# Reading an antibody interface on a carrier protein

The surface this antibody covers is mostly helical, with an adjoining loop, and it mixes charged, polar and hydrophobic side chains. It belongs to a carrier domain-containing protein from Micromonospora sp. CB01531.

Target sequence: MFALVCQEICDALPYVEQGSIAGDISMRDLGANSLERMDVVVCSSHRLNIIVTADRLRDVDTIDGLVDVLWAAVQETA

Starting antibody Fv: VH: EVQLQQSGAELVRPGSSVKISCKGSGYTFNYRALNWVKQRPGQGLEWIGQILPGFGFINYNGKFKGKATLTADKSSSTAYMQLSSLTSEDSAVYFCASEGKKLIFALDFWGQGTSVTVSS VL: DIVLTQSPASLTVSLGQRATISCRASESLIYFGLNFLHWYQQKPGQPPKLLIYRASILASGIPARFSGSGSRTDFTLTINPVEADDVATYYCQQSLLKPGTFGGGTKLEIK

Backbone model:
Amino acid sequence: MFALVCQEICDALPYVEQGSIAGDISMRDLGANSLERMDVVVCSSHRLNIIVTADRLRDVDTIDGLVDVLWAAVQETA
Amino acid sequence: EVQLQQSGAELVRPGSSVKISCKGSGYTFNYRALNWVKQRPGQGLEWIGQILPGFGFINYNGKFKGKATLTADKSSSTAYMQLSSLTSEDSAVYFCASEGKKLIFALDFWGQGTSVTVSS
Amino acid sequence: DIVLTQSPASLTVSLGQRATISCRASESLIYFGLNFLHWYQQKPGQPPKLLIYRASILASGIPARFSGSGSRTDFTLTINPVEADDVATYYCQQSLLKPGTFGGGTKLEIK
């Protein structure tokens, strides 16, 4: 799942290399604006066949935090 | 440019199985979902399933579970669909189609189709 | 499964007139403000071709006489003006949730 999110980040931010992405940093630390962050969330949700509302992401800051929310949503719809 | 090339037409007997291929070029095969769609003569389109080769994710339409099996060979950029226990209801044209990236979410490139005819 | 209902099932128009095709979804297709509804054209013996994605955005190489509108559950494909090359069957498709279902199709003919 982390690898899937990293691929979406690299697609939205083409100057970011996948090997440079750590789970304890935020997409803002990588330079992502609000549209680019939405791009990552929507595309990741789509590929995982889940729906995650903006409310569930309110307190998410790090990439690991995003992965945790997406993973929880996958488990709920299984 | 994205291209999807499917294997040729198949004439097969009831009760057998068939495996059709879809070779992709001009894109990163591992990171686009490859979809399969069935169309019986004179009828509409049915979504069979998709495979996301780079992550091993496979989604089936429940109607086709047990009928269709999706696989991919990443080294050859080729996706496969095997149809088992063939009956006349499986006679159709089968398309592969790739899903667009960057917020497209639609099937933007399609293979030419593979005709499968099941006859005794 | 999300059901897509197209109407009409067939449509006959004169050259130069407007054709309007409807697609209604059993559930809302909006996620983060994006409509996950797409339109395809299919001519006999050919694969479908993407016309419009996300309800209203023209795919590459598609003429501006094709347009899409609508949101949530009610969507429309408009062809104006209709040309002879537009004789085909038109399908809507949703990609919000799997299975990525198609509408039943609308056959367009020229009288």

Numbering runs sequentially along each chain, without a standard antibody scheme. Binder residues are marked heavy-chain or light-chain, and all others are the target's. Every structure and outcome here is computed, and none has been confirmed by experiment. Each mutant is made from, and compared with, the best design so far, called the reference.

## Mutant 1

Is predicted binding tighter, looser or the same with heavy-chain Tyr31Asn/Leu103Tyr? About the same, so the starting design remains the reference.

Heavy-chain Asn31 hydrogen-bonds to Gln7, where the tyrosine packed, and heavy-chain Tyr103 covers Asp39 and Cys43 as the leucine did. The salt bridge to Asp11 passes from heavy-chain Lys101 to heavy-chain Lys102, which also reaches Glu8. These exchanges appear to balance.

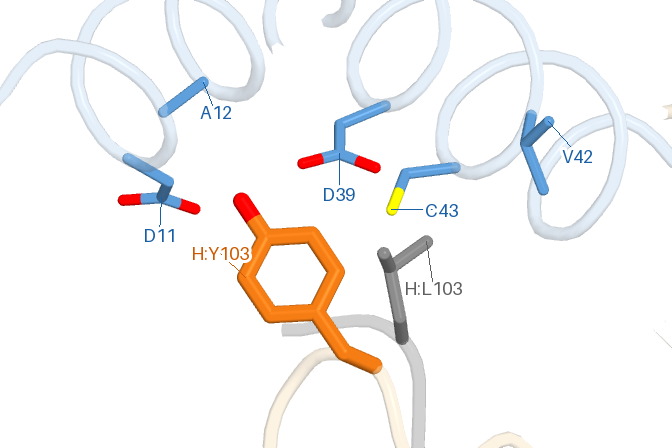
Heavy-chain Leu103Tyr beside Asp39, Val42 and Cys43, with the old side chain gray, the new one orange and target residues blue. In every panel, a dashed line is a polar contact in that particular model; only those that persist from model to model count as bonds in the text.

## Mutant 2

Does heavy-chain Phe55Ser with light-chain Phe32Asn/Lys98Glu strengthen binding? No, predicted binding gets far weaker.

The mutant cannot be placed reliably, so only the old contacts offer clues. Heavy-chain Phe55 covered Ala3, Leu4, Gln7 and Arg47, while light-chain Phe32 lay against Met38, Val41, Val42 and Ala54. Small polar residues probably cannot replace that packing. Glutamate also cannot donate the hydrogen bond that light-chain Lys98 gave the His46 backbone.

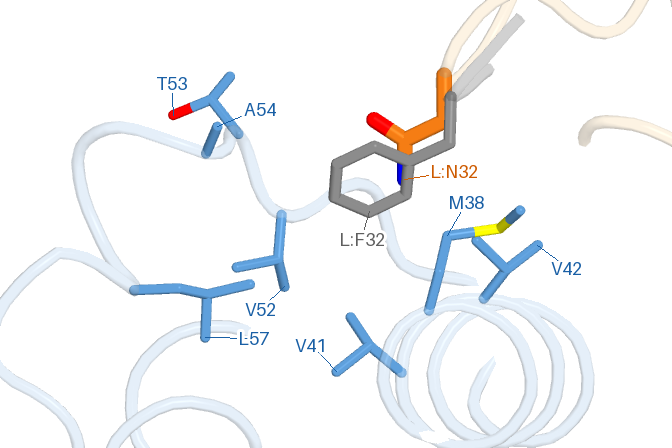
Light-chain Phe32Asn beside Met38, Val41, Val42 and Ala54.

## Mutant 3

In your view, does heavy-chain Glu99Ala with light-chain Tyr31Ser/Phe36Trp/Ser95Asn make the binder stick better? No, it makes modelled binding much worse.

No dependable binding arrangement emerges. Three of the replaced residues contacted His46, and the fourth, light-chain Tyr31, hydrogen-bonded to Ser45 and the Val52 backbone. Disturbing both neighboring sites may be too much.

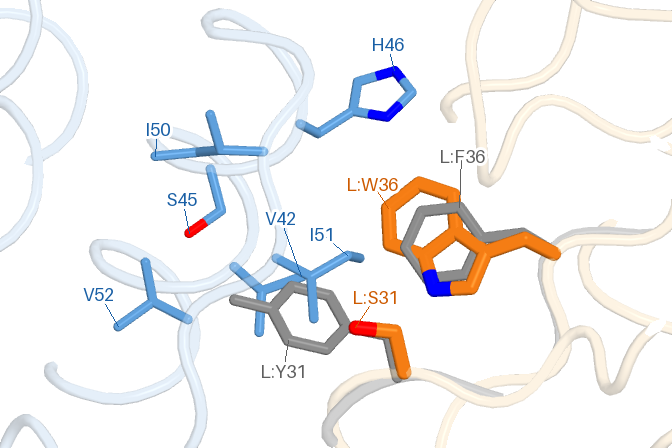
Light-chain Tyr31Ser/Phe36Trp, laid onto the reference pose, near Ser45, His46 and Val52.

## Mutant 4

Would heavy-chain Tyr31Arg/Lys102Arg with light-chain Lys98Arg be preferred over the reference? Yes, it is predicted to bind better, and all three substitutions carry forward.

Heavy-chain Lys102 had no stable contact, but arginine there forms salt bridges with Glu8, Asp11 and Asp39 and rests against Cys43. Its broad, positive guanidinium group plausibly suits this acidic cluster. Heavy-chain Arg31 also pairs with Asp11, which heavy-chain Lys101 releases. Light-chain Arg98 hydrogen-bonds to the backbone of Arg47 instead of His46. The gain cannot be assigned to any one arginine.

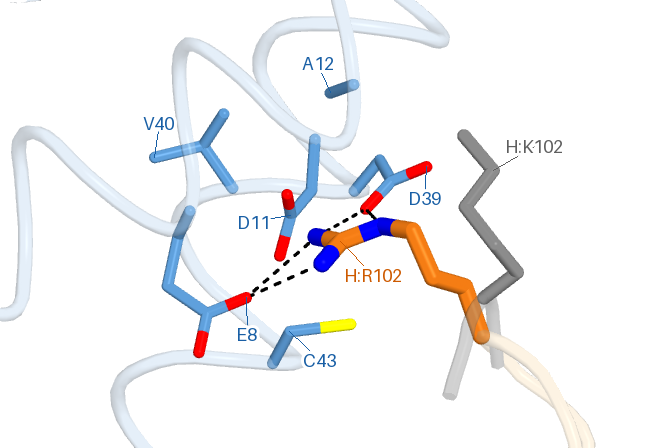
Heavy-chain Lys102Arg beside Glu8, Asp11, Asp39 and Cys43.

## Mutant 5

What is your verdict on heavy-chain Arg102Lys with light-chain Tyr31Ser/Leu97Tyr: tighter, looser or the same? Far looser, by prediction.

Heavy-chain Lys102 keeps the Asp39 salt bridge but loses those to Glu8 and Asp11. Light-chain Ser31 retains none of the tyrosine's contacts, probably being too short, and light-chain Tyr97 touches Ile51 but no longer Asn49. Both chains give up contacts.

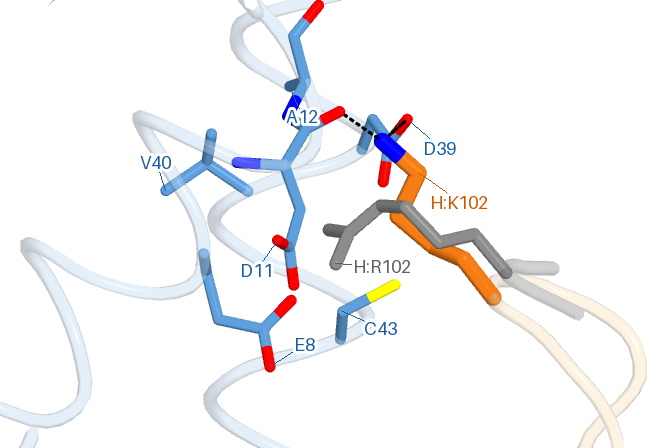
Heavy-chain Arg102Lys beside Glu8, Asp11 and Asp39.

## Mutant 6

Does light-chain Tyr31Arg/Ser95Thr strengthen binding? No, computed binding is much weaker.

Light-chain Arg31 still leans on Ile51, but the Val42 packing and the hydrogen bonds to Ser45 and Val52 disappear. A flexible, charged side chain seems a poor substitute for the ring. Light-chain Thr95 also loses the serine's backbone hydrogen bond to His46.

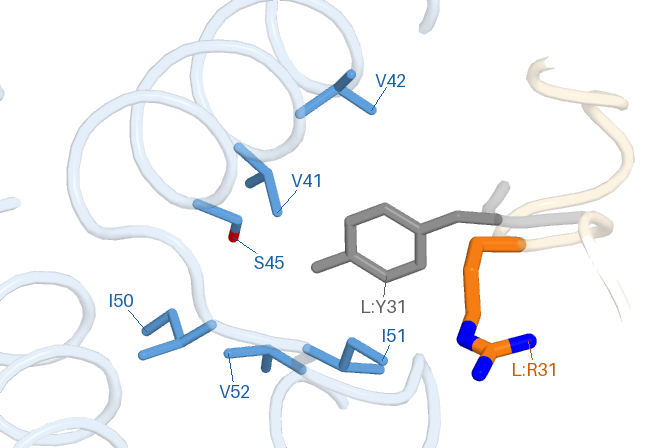
Light-chain Tyr31Arg beside Val42, Ser45, Ile51 and Val52.

## Mutant 7

Would you expect heavy-chain Phe55Trp with light-chain Gly100Tyr to make the binder stick better? Yes, it improves predicted binding and becomes the reference.

Heavy-chain Trp55 keeps the phenylalanine's contacts with Leu4 and Gln7 and extends to Ala3 and Arg47. Light-chain Tyr100 just brushes His46, where glycine made no lasting contact. Broader aromatic coverage may explain the gain, which comes despite heavy-chain Glu99 losing its hydrogen bond to His46.

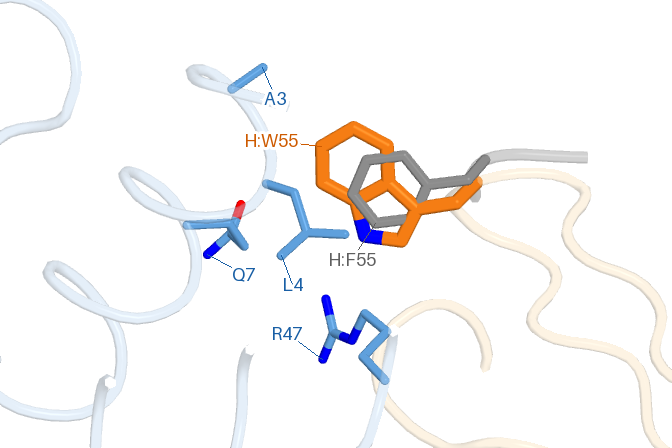
Heavy-chain Phe55Trp beside Ala3, Leu4, Gln7 and Arg47.

## Mutant 8

Would heavy-chain Arg102Pro/Phe105Met with light-chain Tyr31Glu/Leu34Val be preferred for engaging the target? No, the reference is predicted to bind far better.

The binder shifts on the target. Heavy-chain Pro102 cannot form salt bridges, heavy-chain Met105 leaves Cys43 and His46, and light-chain Glu31 only grazes the stretch from Val52 to Ala54. New packing of light-chain Val34 against Met38 apparently cannot compensate.

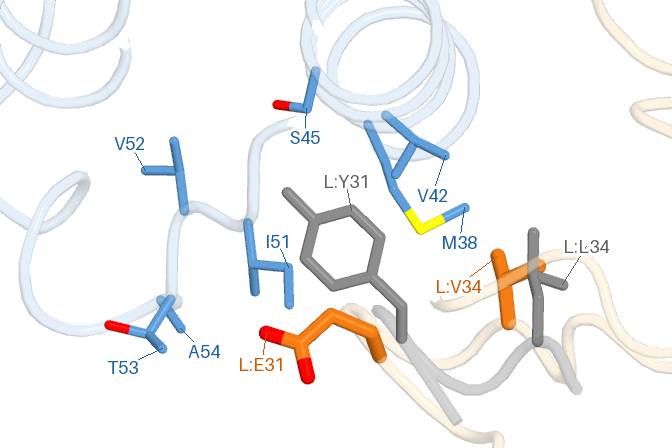
Light-chain Tyr31Glu/Leu34Val near Met38, Val42, Ser45 and Val52.

## Mutant 9

Is binding tighter, looser or the same with light-chain Tyr31Ile/Leu96Pro/Arg98Trp? Much looser, as modelled.

Light-chain Ile31 hardly reaches Val42 and has no hydroxyl for hydrogen bonding. Light-chain Pro96 moves from Ile51 to His46, while light-chain Trp98 stays against His46 and Asn49 without the arginine's bond to the His46 backbone. Farther away, heavy-chain Arg102 loses its Asp39 salt bridge, suggesting that the disturbance spreads.

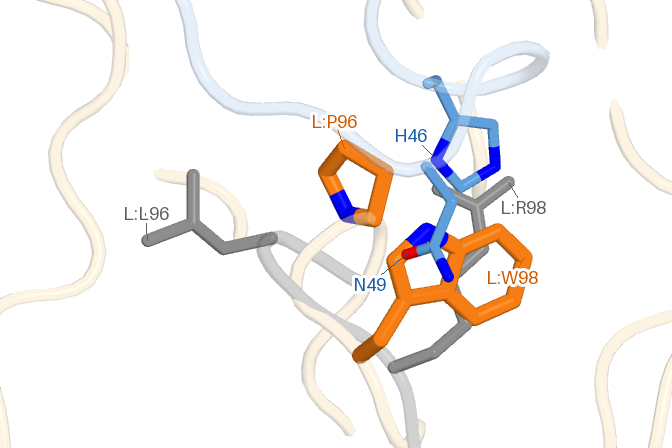
Light-chain Leu96Pro/Arg98Trp near His46 and Asn49, with the old binder laid onto the new pose.

## Mutant 10

Does heavy-chain Phe57Tyr with light-chain Arg98Lys/Tyr100Ser strengthen binding? No, predicted binding gets weaker.

Heavy-chain Tyr57 keeps Leu4 but loses Arg47. Light-chain Lys98 still bonds to the His46 backbone, yet gives up packing on His46 and the backbone bond to Asn49. Light-chain Ser100 makes no lasting contact. Thinner coverage here may outweigh the restored hydrogen bond between heavy-chain Glu99 and His46.

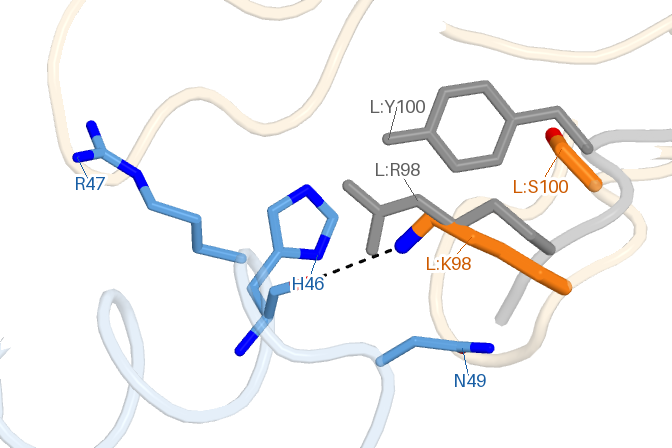
Light-chain Arg98Lys/Tyr100Ser beside His46, Arg47 and Asn49.

## Mutant 11

Do you think heavy-chain Leu52Thr/Phe105Leu with light-chain Tyr31Leu makes the binder stick better? No, it makes computed binding worse.

Each side chain shrinks. Heavy-chain Thr52 scarcely reaches Arg47, heavy-chain Leu105 keeps His46 but loses Val42 and Cys43, and light-chain Leu31 holds only Ile51. Leucine preserves hydrophobic character but seems to lack the rings' reach.

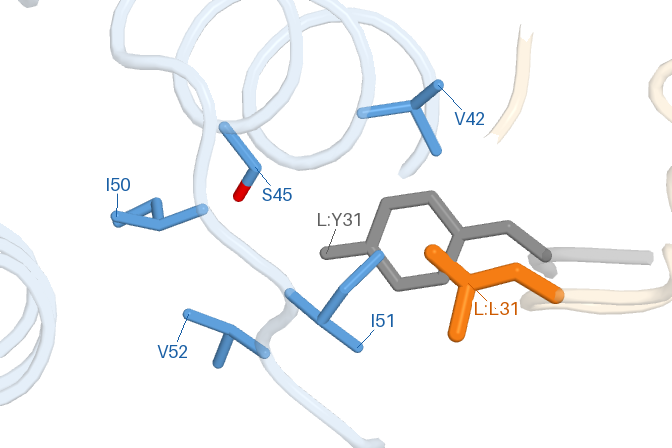
Light-chain Tyr31Leu beside Val42, Ser45 and Ile51.

## Mutant 12

Would light-chain Tyr31Phe/Leu97Ser be preferred over the reference? No, the reference is expected to bind better.

Light-chain Phe31 preserves the ring's packing on Val42, Ser45 and Ile51, but loses the hydrogen bonds to Ser45 and Val52. That suggests the hydroxyl matters. However, light-chain Ser97 also gives up Ile51 and most of its contact with Asn49, so either substitution could be responsible.

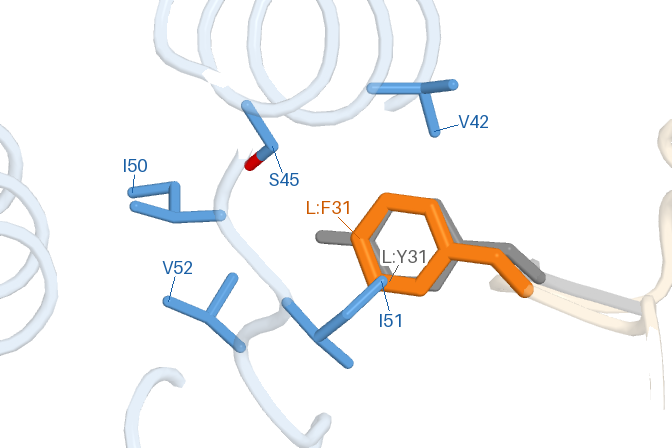
Light-chain Tyr31Phe beside Val42, Ser45, Ile51 and Val52.

## Mutant 13

What is your verdict on heavy-chain Arg32His/Gly56Asp/Phe57Leu with light-chain Ile30Leu: tighter, looser or the same? Tighter in the prediction, and this mutant becomes the reference.

The substituted residues' own contacts do not explain it. Heavy-chain Leu57 loses Leu4 and only skims Arg47, and the other three positions have no stable target contact before or after. Elsewhere, heavy-chain Leu103 gains Met38 and Val42, and light-chain Leu34 gains Met38, so the loops may settle differently.

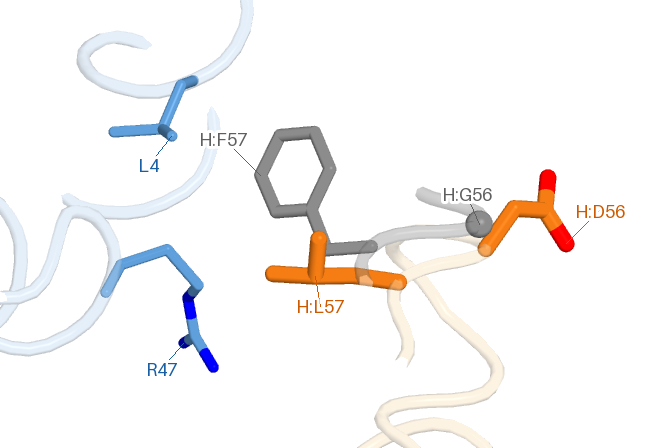
Heavy-chain Gly56Asp/Phe57Leu shown with Leu4 and Arg47.

## Mutant 14

Does heavy-chain Phe105Ile with light-chain Tyr31Lys/Leu96Met/Tyr100Lys strengthen binding? No, modelled binding gets far weaker.

The mutant's position on the target is uncertain. In the reference, heavy-chain Phe105 and light-chain Tyr100 both press against His46, the latter now with a hydrogen bond, while light-chain Tyr31 and light-chain Leu96 meet Ile51. Removing three rings and adding two charges probably undermines both sites.

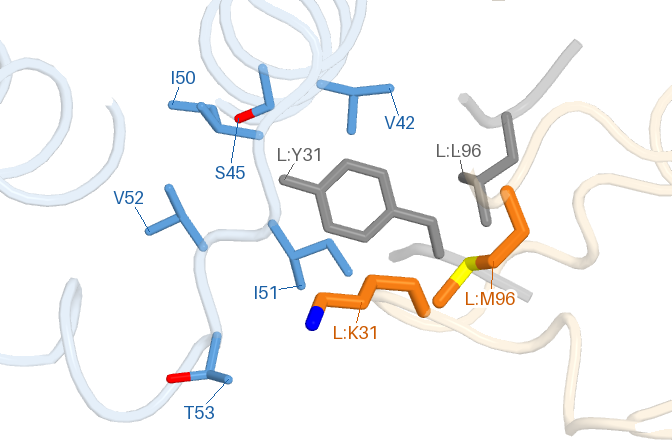
Light-chain Tyr31Lys/Leu96Met near Ser45, Ile51 and Val52.

## Mutant 15

In your view, does heavy-chain Arg102Tyr with light-chain Phe32Val/Leu97Gln/Tyr100Glu help the binder stick? No, it makes predicted binding much worse.

There is no trustworthy pose to inspect. Heavy-chain Tyr102 lacks the charge to pair with the acidic cluster, and the light-chain substitutions put smaller or more polar groups where the reference packed against Met38, Ile51 and His46. Any of these could contribute.

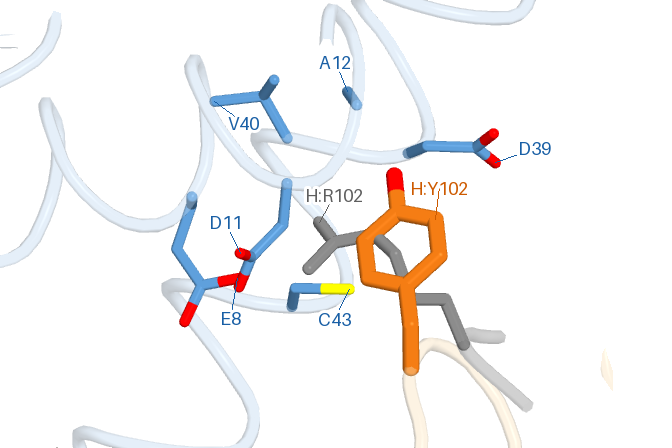
Heavy-chain Arg102Tyr beside Glu8, Asp11 and Asp39.

## Mutant 16

Would heavy-chain Arg102Pro with light-chain Arg98Lys be preferred for engaging the target? No, the reference is computed to bind far better.

Heavy-chain Pro102 loses all the arginine's contacts, and neighboring heavy-chain Leu103 leaves Met38 and Val42. Light-chain Lys98 keeps its bonds to Asn49 and the His46 backbone but loses the other His46 contacts. The missing salt bridges seem the likelier cause, though neither substitution is tested alone.

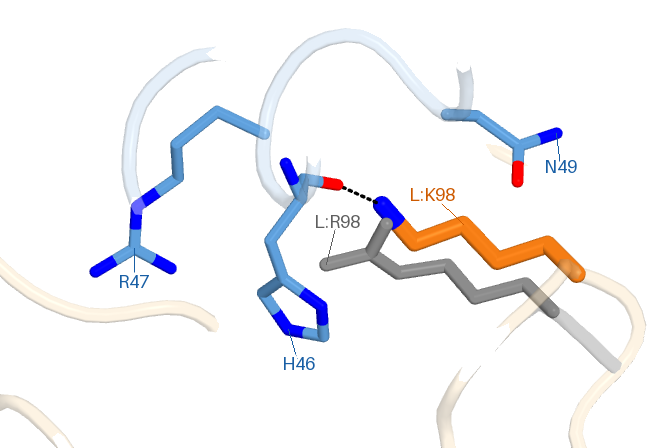
Light-chain Arg98Lys beside His46, Arg47 and Asn49.

## What this target wants from a binder

The best design is mutant 13, predicted to bind far better than the start, with a confidently modelled interface. It carries heavy-chain Tyr31Arg/Arg32His/Phe55Trp/Gly56Asp/Phe57Leu/Lys102Arg and light-chain Ile30Leu/Lys98Arg/Gly100Tyr.

Final sequence: VH: EVQLQQSGAELVRPGSSVKISCKGSGYTFNRHALNWVKQRPGQGLEWIGQILPGWDLINYNGKFKGKATLTADKSSSTAYMQLSSLTSEDSAVYFCASEGKRLIFALDFWGQGTSVTVSS VL: DIVLTQSPASLTVSLGQRATISCRASESLLYFGLNFLHWYQQKPGQPPKLLIYRASILASGIPARFSGSGSRTDFTLTINPVEADDVATYYCQQSLLRPYTFGGGTKLEIK

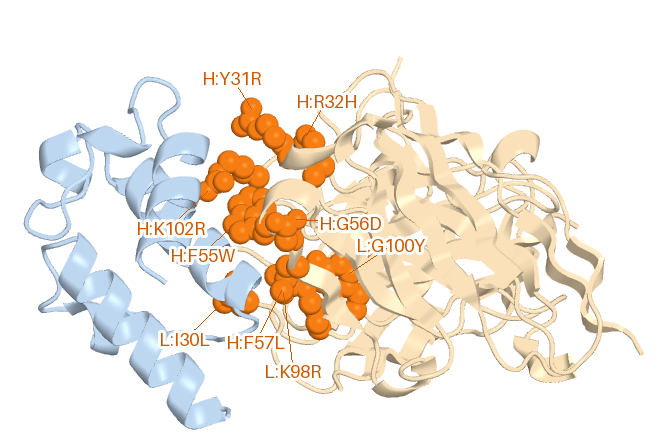
The whole final complex, with the target pale blue, the binder pale orange and side chains that differ from the start as orange spheres.

Because substitutions always come in groups, preferences at single positions are inferences. On the heavy chain, the predictions favor arginine at 102 to span the target's Glu8, Asp11 and Asp39. They also favor a large aromatic at heavy-chain 55 against Gln7 and Arg47, and hydrophobic packing around Cys43 from heavy-chain Leu103 and heavy-chain Phe105.

On the light chain, they favor tyrosine at 31, which combines ring packing with hydrogen bonds to the target's Ser45 and Val52. Every mutant that replaces it fares worse. Light-chain Phe32 suits the hydrophobic patch around Met38 and Val42, and leucines at light-chain 96 and 97 cover Ile51. Light-chain Arg98 and light-chain Tyr100 give His46 both packing and hydrogen bonds.

The predictions argue against trading heavy-chain Arg102 for lysine or an uncharged residue, thinning the contacts around His46, or replacing the closely packed rings with small or charged side chains.